The target was an FHA domain-containing protein from unclassified Cyanobacteriota.

Target sequence: MITVTLLHPTQPVTVQTWSFDTKLTIAIGRATENDVVIYSPVVSRHHVEIQFTQTYWNLVNLGTNGTYIDGKLIQEISVTDGLIVRLARTGPRIQIYLDRPVETTPPLTLADWYNPPFGEGVTVSFEQ

Starting binder sequence: QFFYYFPFDNPNLTLEQKIIQYKYGLKGYVESLKYYVEEGELSEKNIKEVKEDILEHYEKYLKLIKESQ

Structure prediction before any mutation:
Amino acid sequence: MITVTLLHPTQPVTVQTWSFDTKLTIAIGRATENDVVIYSPVVSRHHVEIQFTQTYWNLVNLGTNGTYIDGKLIQEISVTDGLIVRLARTGPRIQIYLDRPVETTPPLTLADWYNPPFGEGVTVSFEQ
Amino acid sequence: QFFYYFPFDNPNLTLEQKIIQYKYGLKGYVESLKYYVEEGELSEKNIKEVKEDILEHYEKYLKLIKESQ
């Protein structure tokens, strides 16, 4: 089992979580056919692939803007539990968990705040 | 101020909720594109690809509108 979380860019919170129980290859990118879809302009359509190689999970960069760990560009790395990588130098960060349950409650409040003006309590301007 | 899009393919949403999510998601995607263009972080190729992706999502949004009546 492998879990991928999308981290909030400025706060210590998770934006979204994906859990995969039986898949051995996880495709990550901007294109909608990926297993993990990250809608960011700096993320490649196919940016990262995480593949189980019989003994460990391997993460490979496929993105033109690169994948970074602590500001260093990587091409390929063995995944450790809790590994954080950044997609593009200034792009979103994802965190990867191995073989343990992770709280999967989606960040409901962000979706609710972007609900239509007819929803209670929030008005969203379309003009900016 | 918008940080990232939510996924467009949430299976637990009603048709009306999907339409609304696509609308706000598209707005956020365009705003994010403007931000990164102003920061000089995108090549012309990247900008073209993102514009094509935005148009694809817009076409899906129009399809949902037609389904709703």
């Amino acid at each position: 089992m492998i879990t991928v979380t999308l981290l909030h860019p400025t706060q210590p919170v998770t934006v979204q979580t994906w859990s995969f129980d039986t898949k051995l290859t996880i495709a990550i990118g901007r294109a909608t056919e990926n297993d993990v879809v990250i809608y960011s302009p700096v993320v490649s359509r196919h940016h990262v692939e995480i593949q189980f190689t019989q003994t460990y999970w391997n993460l490979v960069n496929l993105g033109t803007n690169g994948t970074y760990i602590d500001g260093k560009l990587i091409q390929e790395i063995s995944v450790t539990d809790g590994l954080i990588v950044r997609l593009a130098r200034t792009g979103p960060r994802i965190q990867i968990y191995l073989d343990r349950p992770v709280e999967t409650t989606p960040p409901l409040t962000l979706a609710d705040w972007y609900n239509p003006p007819f929803g209670e309590g929030v008005t969203v301007s379309f003009e900016q | 101020q918008f940080f990232y899009y939510f996924p467009f393919d949430n299976p637990n949403l009603t048709l009306e909720q999907k339409i609304i999510q696509y609308k706000y998601g598209l707005k956020g995607y365009v705003e994010s594109l403007k931000y990164y263009v102003e920061e000089g972080e995108l090549s012309e190729k990247n900008i073209k690809e993102v514009k094509e992706d935005i148009l694809e999502h817009y076409e899906k949004y129009l399809k949902l509108i037609k389904e709703s009546q």

All structures and binding effects described here were predicted by computation, not measured.

The first mutant of the starting template carried glutamate in place of Tyr29, a first-helix residue that lay against the target's Tyr39 and Pro41. The predicted effect was inconsequential. Glu29 found no lasting partner, and the binder's Pro7 and Leu33 lost their contacts, so the ring appeared dispensable. The template, always the best design so far, stayed unchanged.

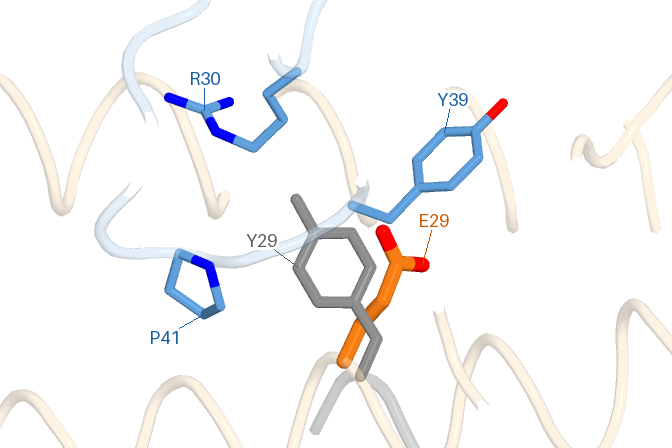
Glutamate (orange) in place of Tyr29 (gray), with target Arg30, Tyr39 and Pro41 (blue). In every panel, a dashed line is a polar contact in that particular model; the discussion ignores those that don't recur across predictions.

Tyrosine in place of Phe8 altered a residue of the N-terminal loop that also touched target Tyr39. Carrying it, the binder was expected to bind like the template, which was retained. The pose shifted, and binder positions 5, 7 and 8 lost contacts that apparently contributed little.

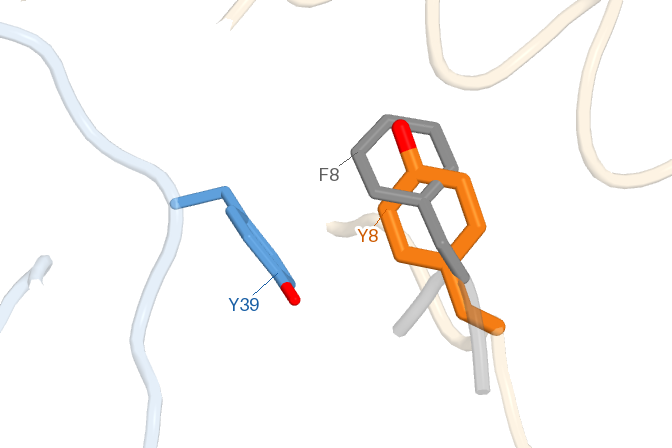
Tyrosine in place of Phe8, with target Tyr39.

Methionine was put in place of Lys23, which grazed target Phe126 from the first helix. Predicted engagement faded, and the substitution was dropped. No reliable pose emerged, and so faint an original contact did not explain the loss.

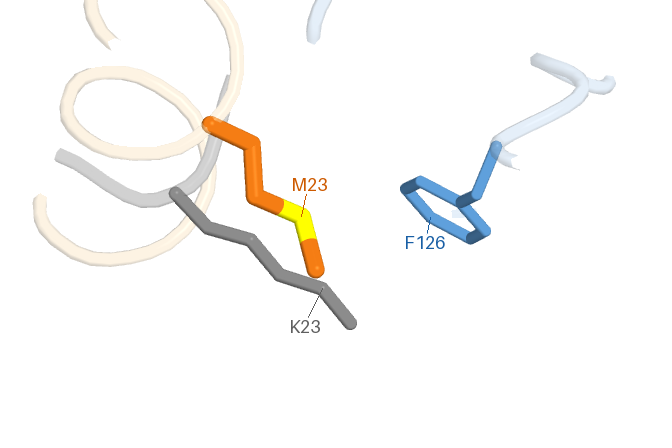
Methionine in place of Lys23, overlaid on the template's pose, with target Phe126.

Glutamine in place of Glu41 removed the charge from a loop residue that rested on target Thr90 and hydrogen-bonded to it. The computed verdict was neutral, and the template stood. Gln41 kept the bond in a shifted pose, while binder Tyr24 reached target Trp113. The bond evidently did not require a charge.

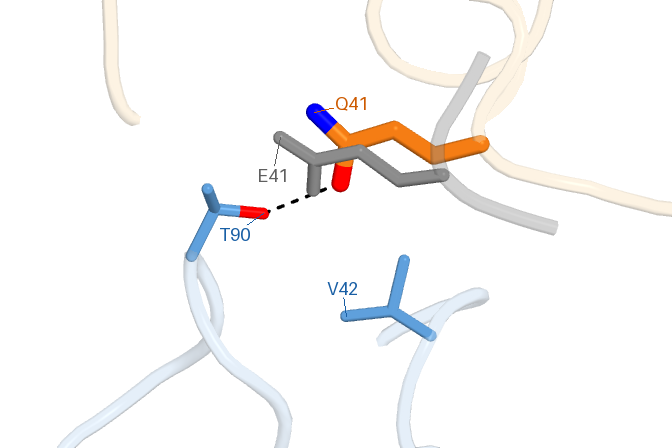
Glutamine in place of Glu41, with target Val42 and Thr90.

The next mutant combined lysine in place of Phe6, tyrosine in place of Glu49 and glycine in place of Glu52. Phe6 had touched target Leu110. In the second helix, Glu49 had formed a salt bridge with target Arg30 and leaned on target Arg45, while Glu52 had no regular partner. This binder was predicted to bind worse than the template and was set aside. Its pose was uncertain; the lost ion pair, lost ring or helix-loosening glycine could each have contributed.

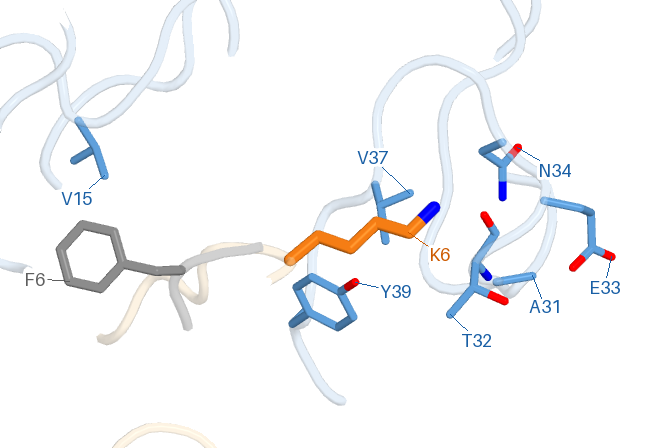
Lysine in place of Phe6, overlaid on the template's pose, with target residues including Val15, Thr32 and Tyr39.

Tyrosine in place of Asp53 changed a second-helix residue that formed salt bridges with the target's Arg30 and Arg45. Modelled engagement weakened, so aspartate stayed. The mutant could not be placed confidently, probably because a bulky neutral ring could not stand in for a carboxylate shared between arginines.

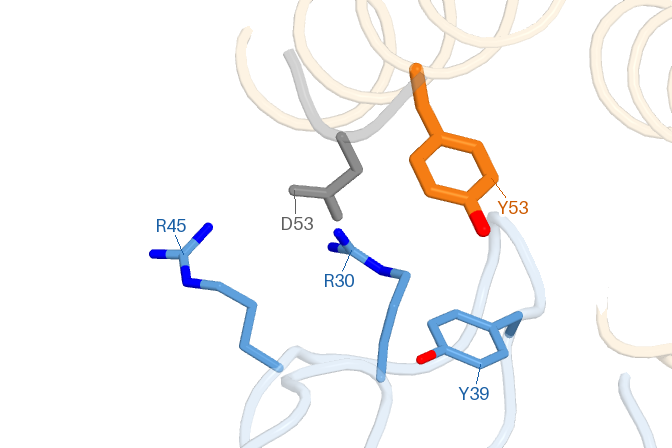
Tyrosine in place of Asp53, with target Arg30, Tyr39 and Arg45.

Isoleucine in place of Phe6, aspartate in place of Pro7 and glutamate in place of Asn46 came together. Phe6 and Pro7 had touched target Leu110 and Gln16 respectively, and Asn46, in the second helix, had brushed target Thr64 and Asn65. The predicted effect was beneficial, and this mutant became the template. In a shifted pose, Ile6 took over from binder Tyr5 against target Tyr39, and binder Ile20 met target Leu110. Asp7 hydrogen-bonded to target Gln16, and Glu46 to target Thr64 and Asn65. These bonds plausibly helped, although no substitution was tested alone.

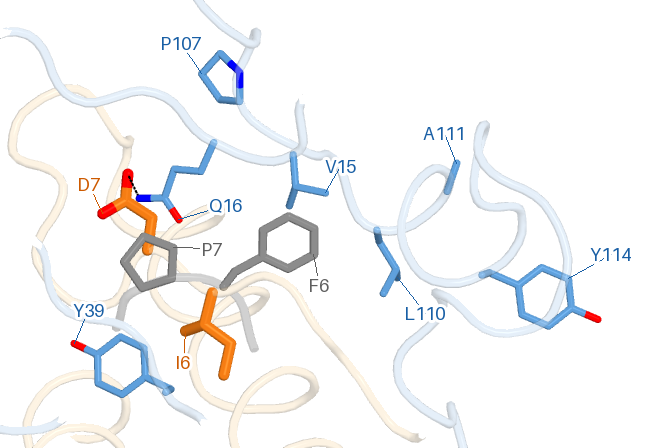
Isoleucine in place of Phe6 and aspartate in place of Pro7, with target residues including Gln16, Tyr39 and Leu110.

Tyrosine was then tried in place of Glu41, still bonded to target Thr90. With it, the binder was expected to bind less well than the template, so glutamate remained. The ring touched Thr90 without bonding, the pose moved, and binder Glu49 left target Arg45. Since glutamine had been tolerated, the missing hydrogen bond was a likely cause.

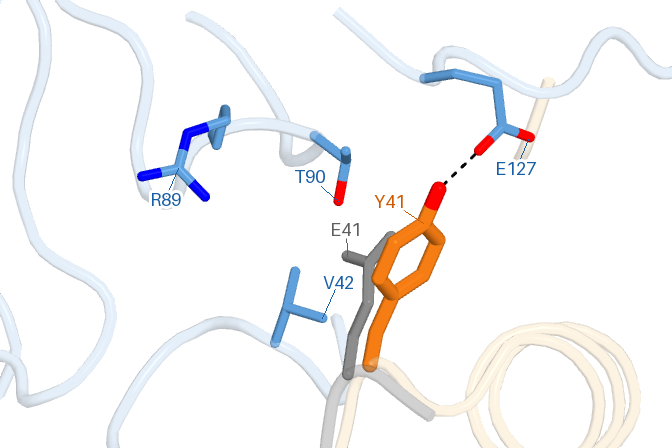
Tyrosine in place of Glu41, with target Val42, Arg89, Thr90 and Glu127.

Tyrosine in place of Phe3 added a hydroxyl to a loop residue resting on target Pro9. Predicted engagement held steady, and the template was kept. Tyr3 touched target His8 as well as Pro9, perhaps offsetting contacts lost elsewhere with target Trp113 and Arg45.

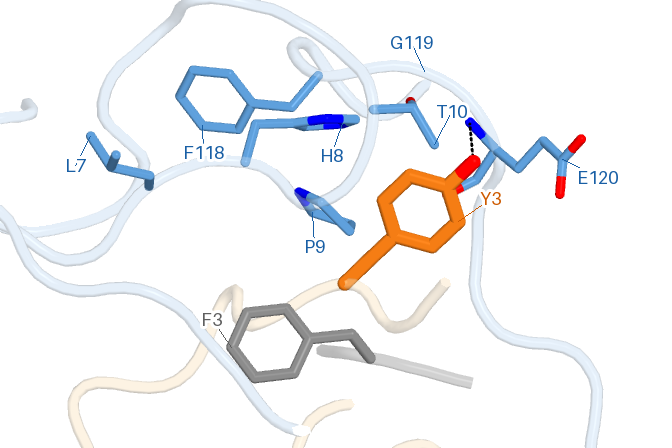
Tyrosine in place of Phe3, with target residues including His8 and Pro9.

Glutamate in place of Gly28 added a side chain at a first-helix position with no persistent target contact. The computed verdict was favorable, and the substitution joined the template. The pose shifted, but Glu28 gained no partner, so contacts did not explain the improvement. Replacing glycine may have steadied the helix.

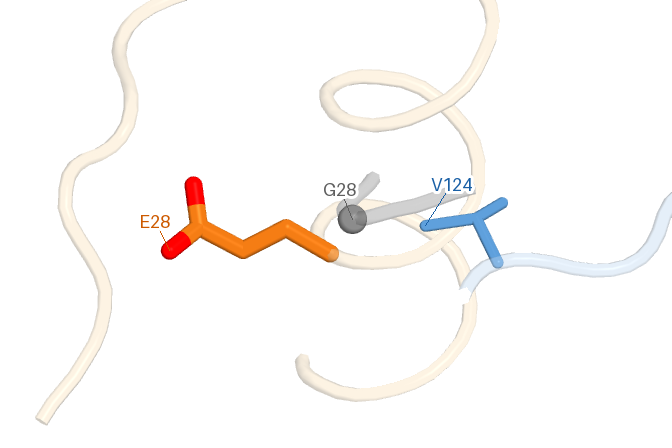
Glutamate in place of Gly28, with target Val124.

Another mutant had methionine in place of Phe3, arginine in place of Lys23 and isoleucine in place of Leu33. Phe3 had lain against target His8 and Pro9, and Leu33, in the first helix, against target Pro41; Lys23 had no lasting contact. The binder was predicted to bind far worse than the template and was discarded. No dependable pose was found. Beta-branched isoleucine might have suited the helix poorly, but its effect was not isolated.

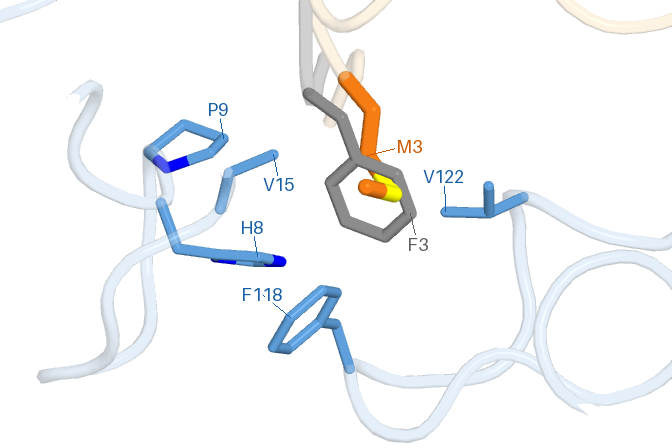
Methionine in place of Phe3, with target residues including His8, Pro9 and Phe118.

Isoleucine in place of Leu33 was also combined with serine in place of Glu46 and valine in place of Leu62. Leu33 had touched target Pro41, Glu46 had hydrogen-bonded to target Asn65, and Leu62, in the second helix, had no steady partner. Modelled engagement fell sharply, and none was kept. The pose was again unresolved. The shared Ile33 drew suspicion, though a shortened side chain at 46 or disturbed packing at 62 could also have mattered.

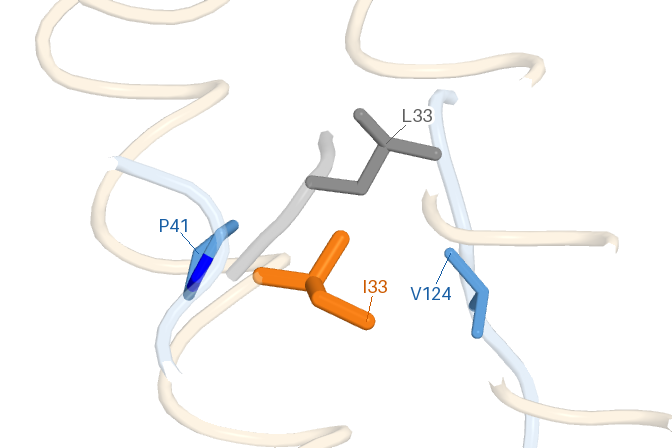
Isoleucine in place of Leu33, with target Pro41 and Val124.

Arginine in place of Tyr36 changed a first-helix residue that covered target Pro41 and Val42 and hydrogen-bonded to the backbone of target Thr90. The predicted effect was severely detrimental, and tyrosine stayed. No trustworthy pose resulted. A flexible cation was probably a poor substitute for a ring supplying both a nonpolar face and a well-placed hydroxyl.

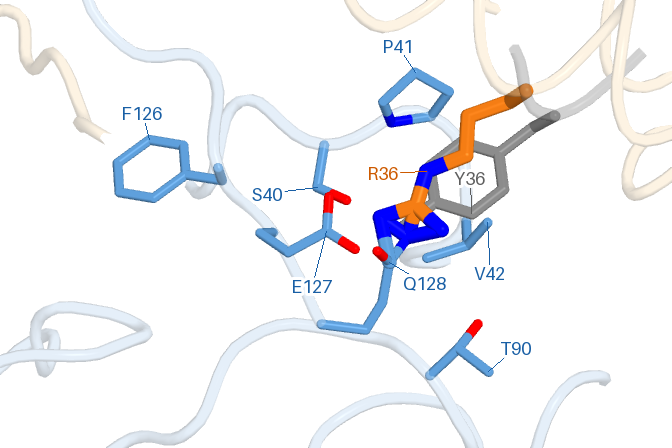
Arginine in place of Tyr36, with target residues including Pro41, Val42 and Thr90.

Histidine was put in place of Phe3, the neighbor of target His8 and Pro9. Carrying it, the binder was expected to bind better than the template, which it replaced. His3 lay against target Trp113 in a shifted pose, while binder Gln21 and Tyr24 gained target Leu110 and Tyr114 respectively. The benefit may have come from this repositioning.

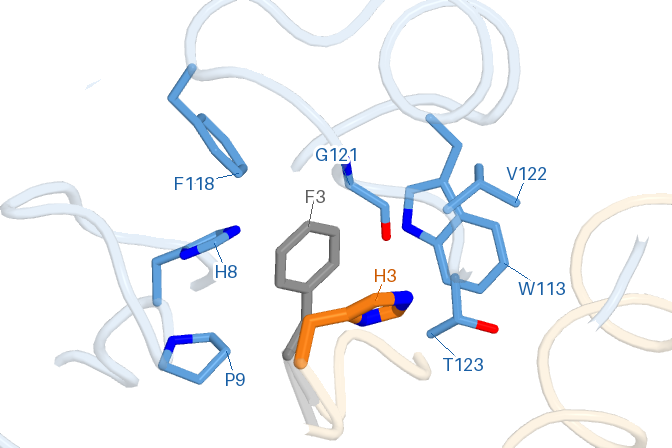
Histidine in place of Phe3, with target residues including His8, Pro9 and Trp113.

Proline in place of Phe2 came with lysines in place of Glu38 and Glu39. Phe2 had skimmed target Pro9 from the loop, and neither first-helix glutamate had a regular partner. Predicted engagement intensified, and all three were adopted. Pro2 likewise only skimmed Pro9, and the lysines made no lasting contact. Binder Tyr4 gained target Pro9, while binder His3 and Gln21 lost their recent contacts, leaving the improvement without a clear explanation.

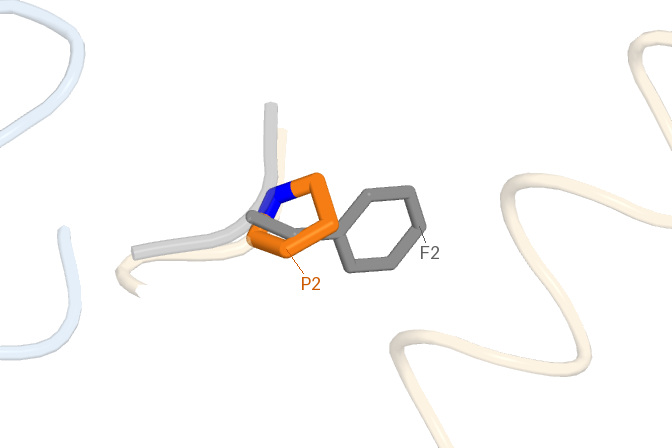
Proline in place of Phe2, with no target residue near enough to be drawn.

Leucine in place of Phe8, arginine in place of Glu28 and phenylalanine in place of Leu33 were tested together. Phe8 had touched target Tyr39 and Leu33 target Pro41, while Glu28 had no partner. The computed verdict was strongly unfavorable, and the template stood. Leu8 kept Tyr39 and Arg28 grazed target Trp113, but Phe33 left Pro41 for target Phe126, joined by binder Lys34 and Lys51. The pose shifted and the N-terminal loop's contacts rearranged. The larger ring may have fitted poorly beside Pro41, although the charge reversal or Leu8 could have shared responsibility.

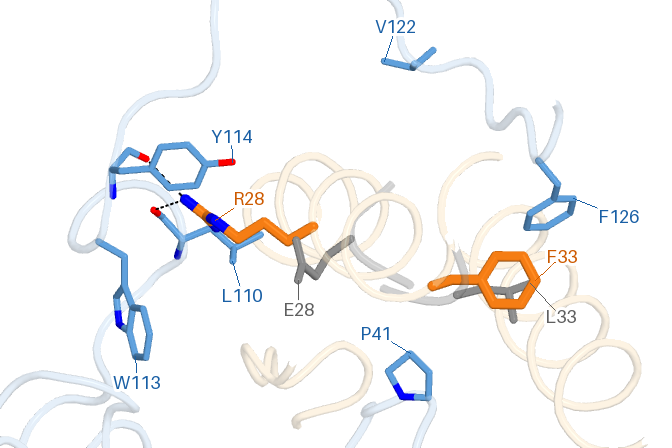
Phenylalanine in place of Leu33 and arginine in place of Glu28, with target residues including Pro41, Trp113 and Phe126.

The best design therefore carried Pro2, His3, Ile6, Asp7, Glu28, Lys38, Lys39 and Glu46. It was predicted to bind far better than the starting binder, with a confidently modelled interface.

Final binder sequence: QPHYYIDFDNPNLTLEQKIIQYKYGLKEYVESLKYYVKKGELSEKEIKEVKEDILEHYEKYLKLIKESQ

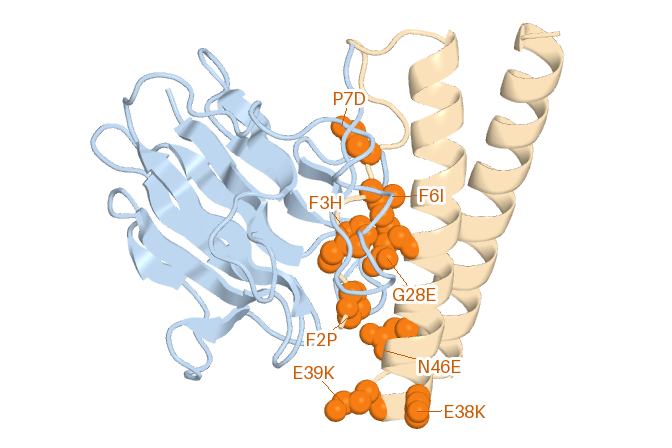
The final complex, with the target pale blue, the binder pale orange and side chains that differ from the start as orange spheres.

Overall, the predictions favored a nonpolar cover over the target's Tyr39, Pro41 and Val42, supplied by binder residues including Ile6, Leu33, Tyr36, Leu42 and Val50. Beside it they favored acids, with binder Asp53 pairing with target Arg30 and Arg45, and binder Glu49 with Arg30. Hydrogen-bonding side chains suited binder positions 7, 41 and 46, facing target Gln16, Thr90 and Asn65 respectively. Binder Tyr4, Tyr5 and Tyr24, never varied, extended the interface to target Pro9, Trp113 and Tyr114. In the binder, histidine was preferred at 3 and glutamate at 28, while 8 and 29 each tolerated a more polar residue. The predictions argued against arginine at 36, tyrosine at 41 or 53 and methionine at 23, and less certainly against replacing Leu33, which was only ever changed alongside other residues.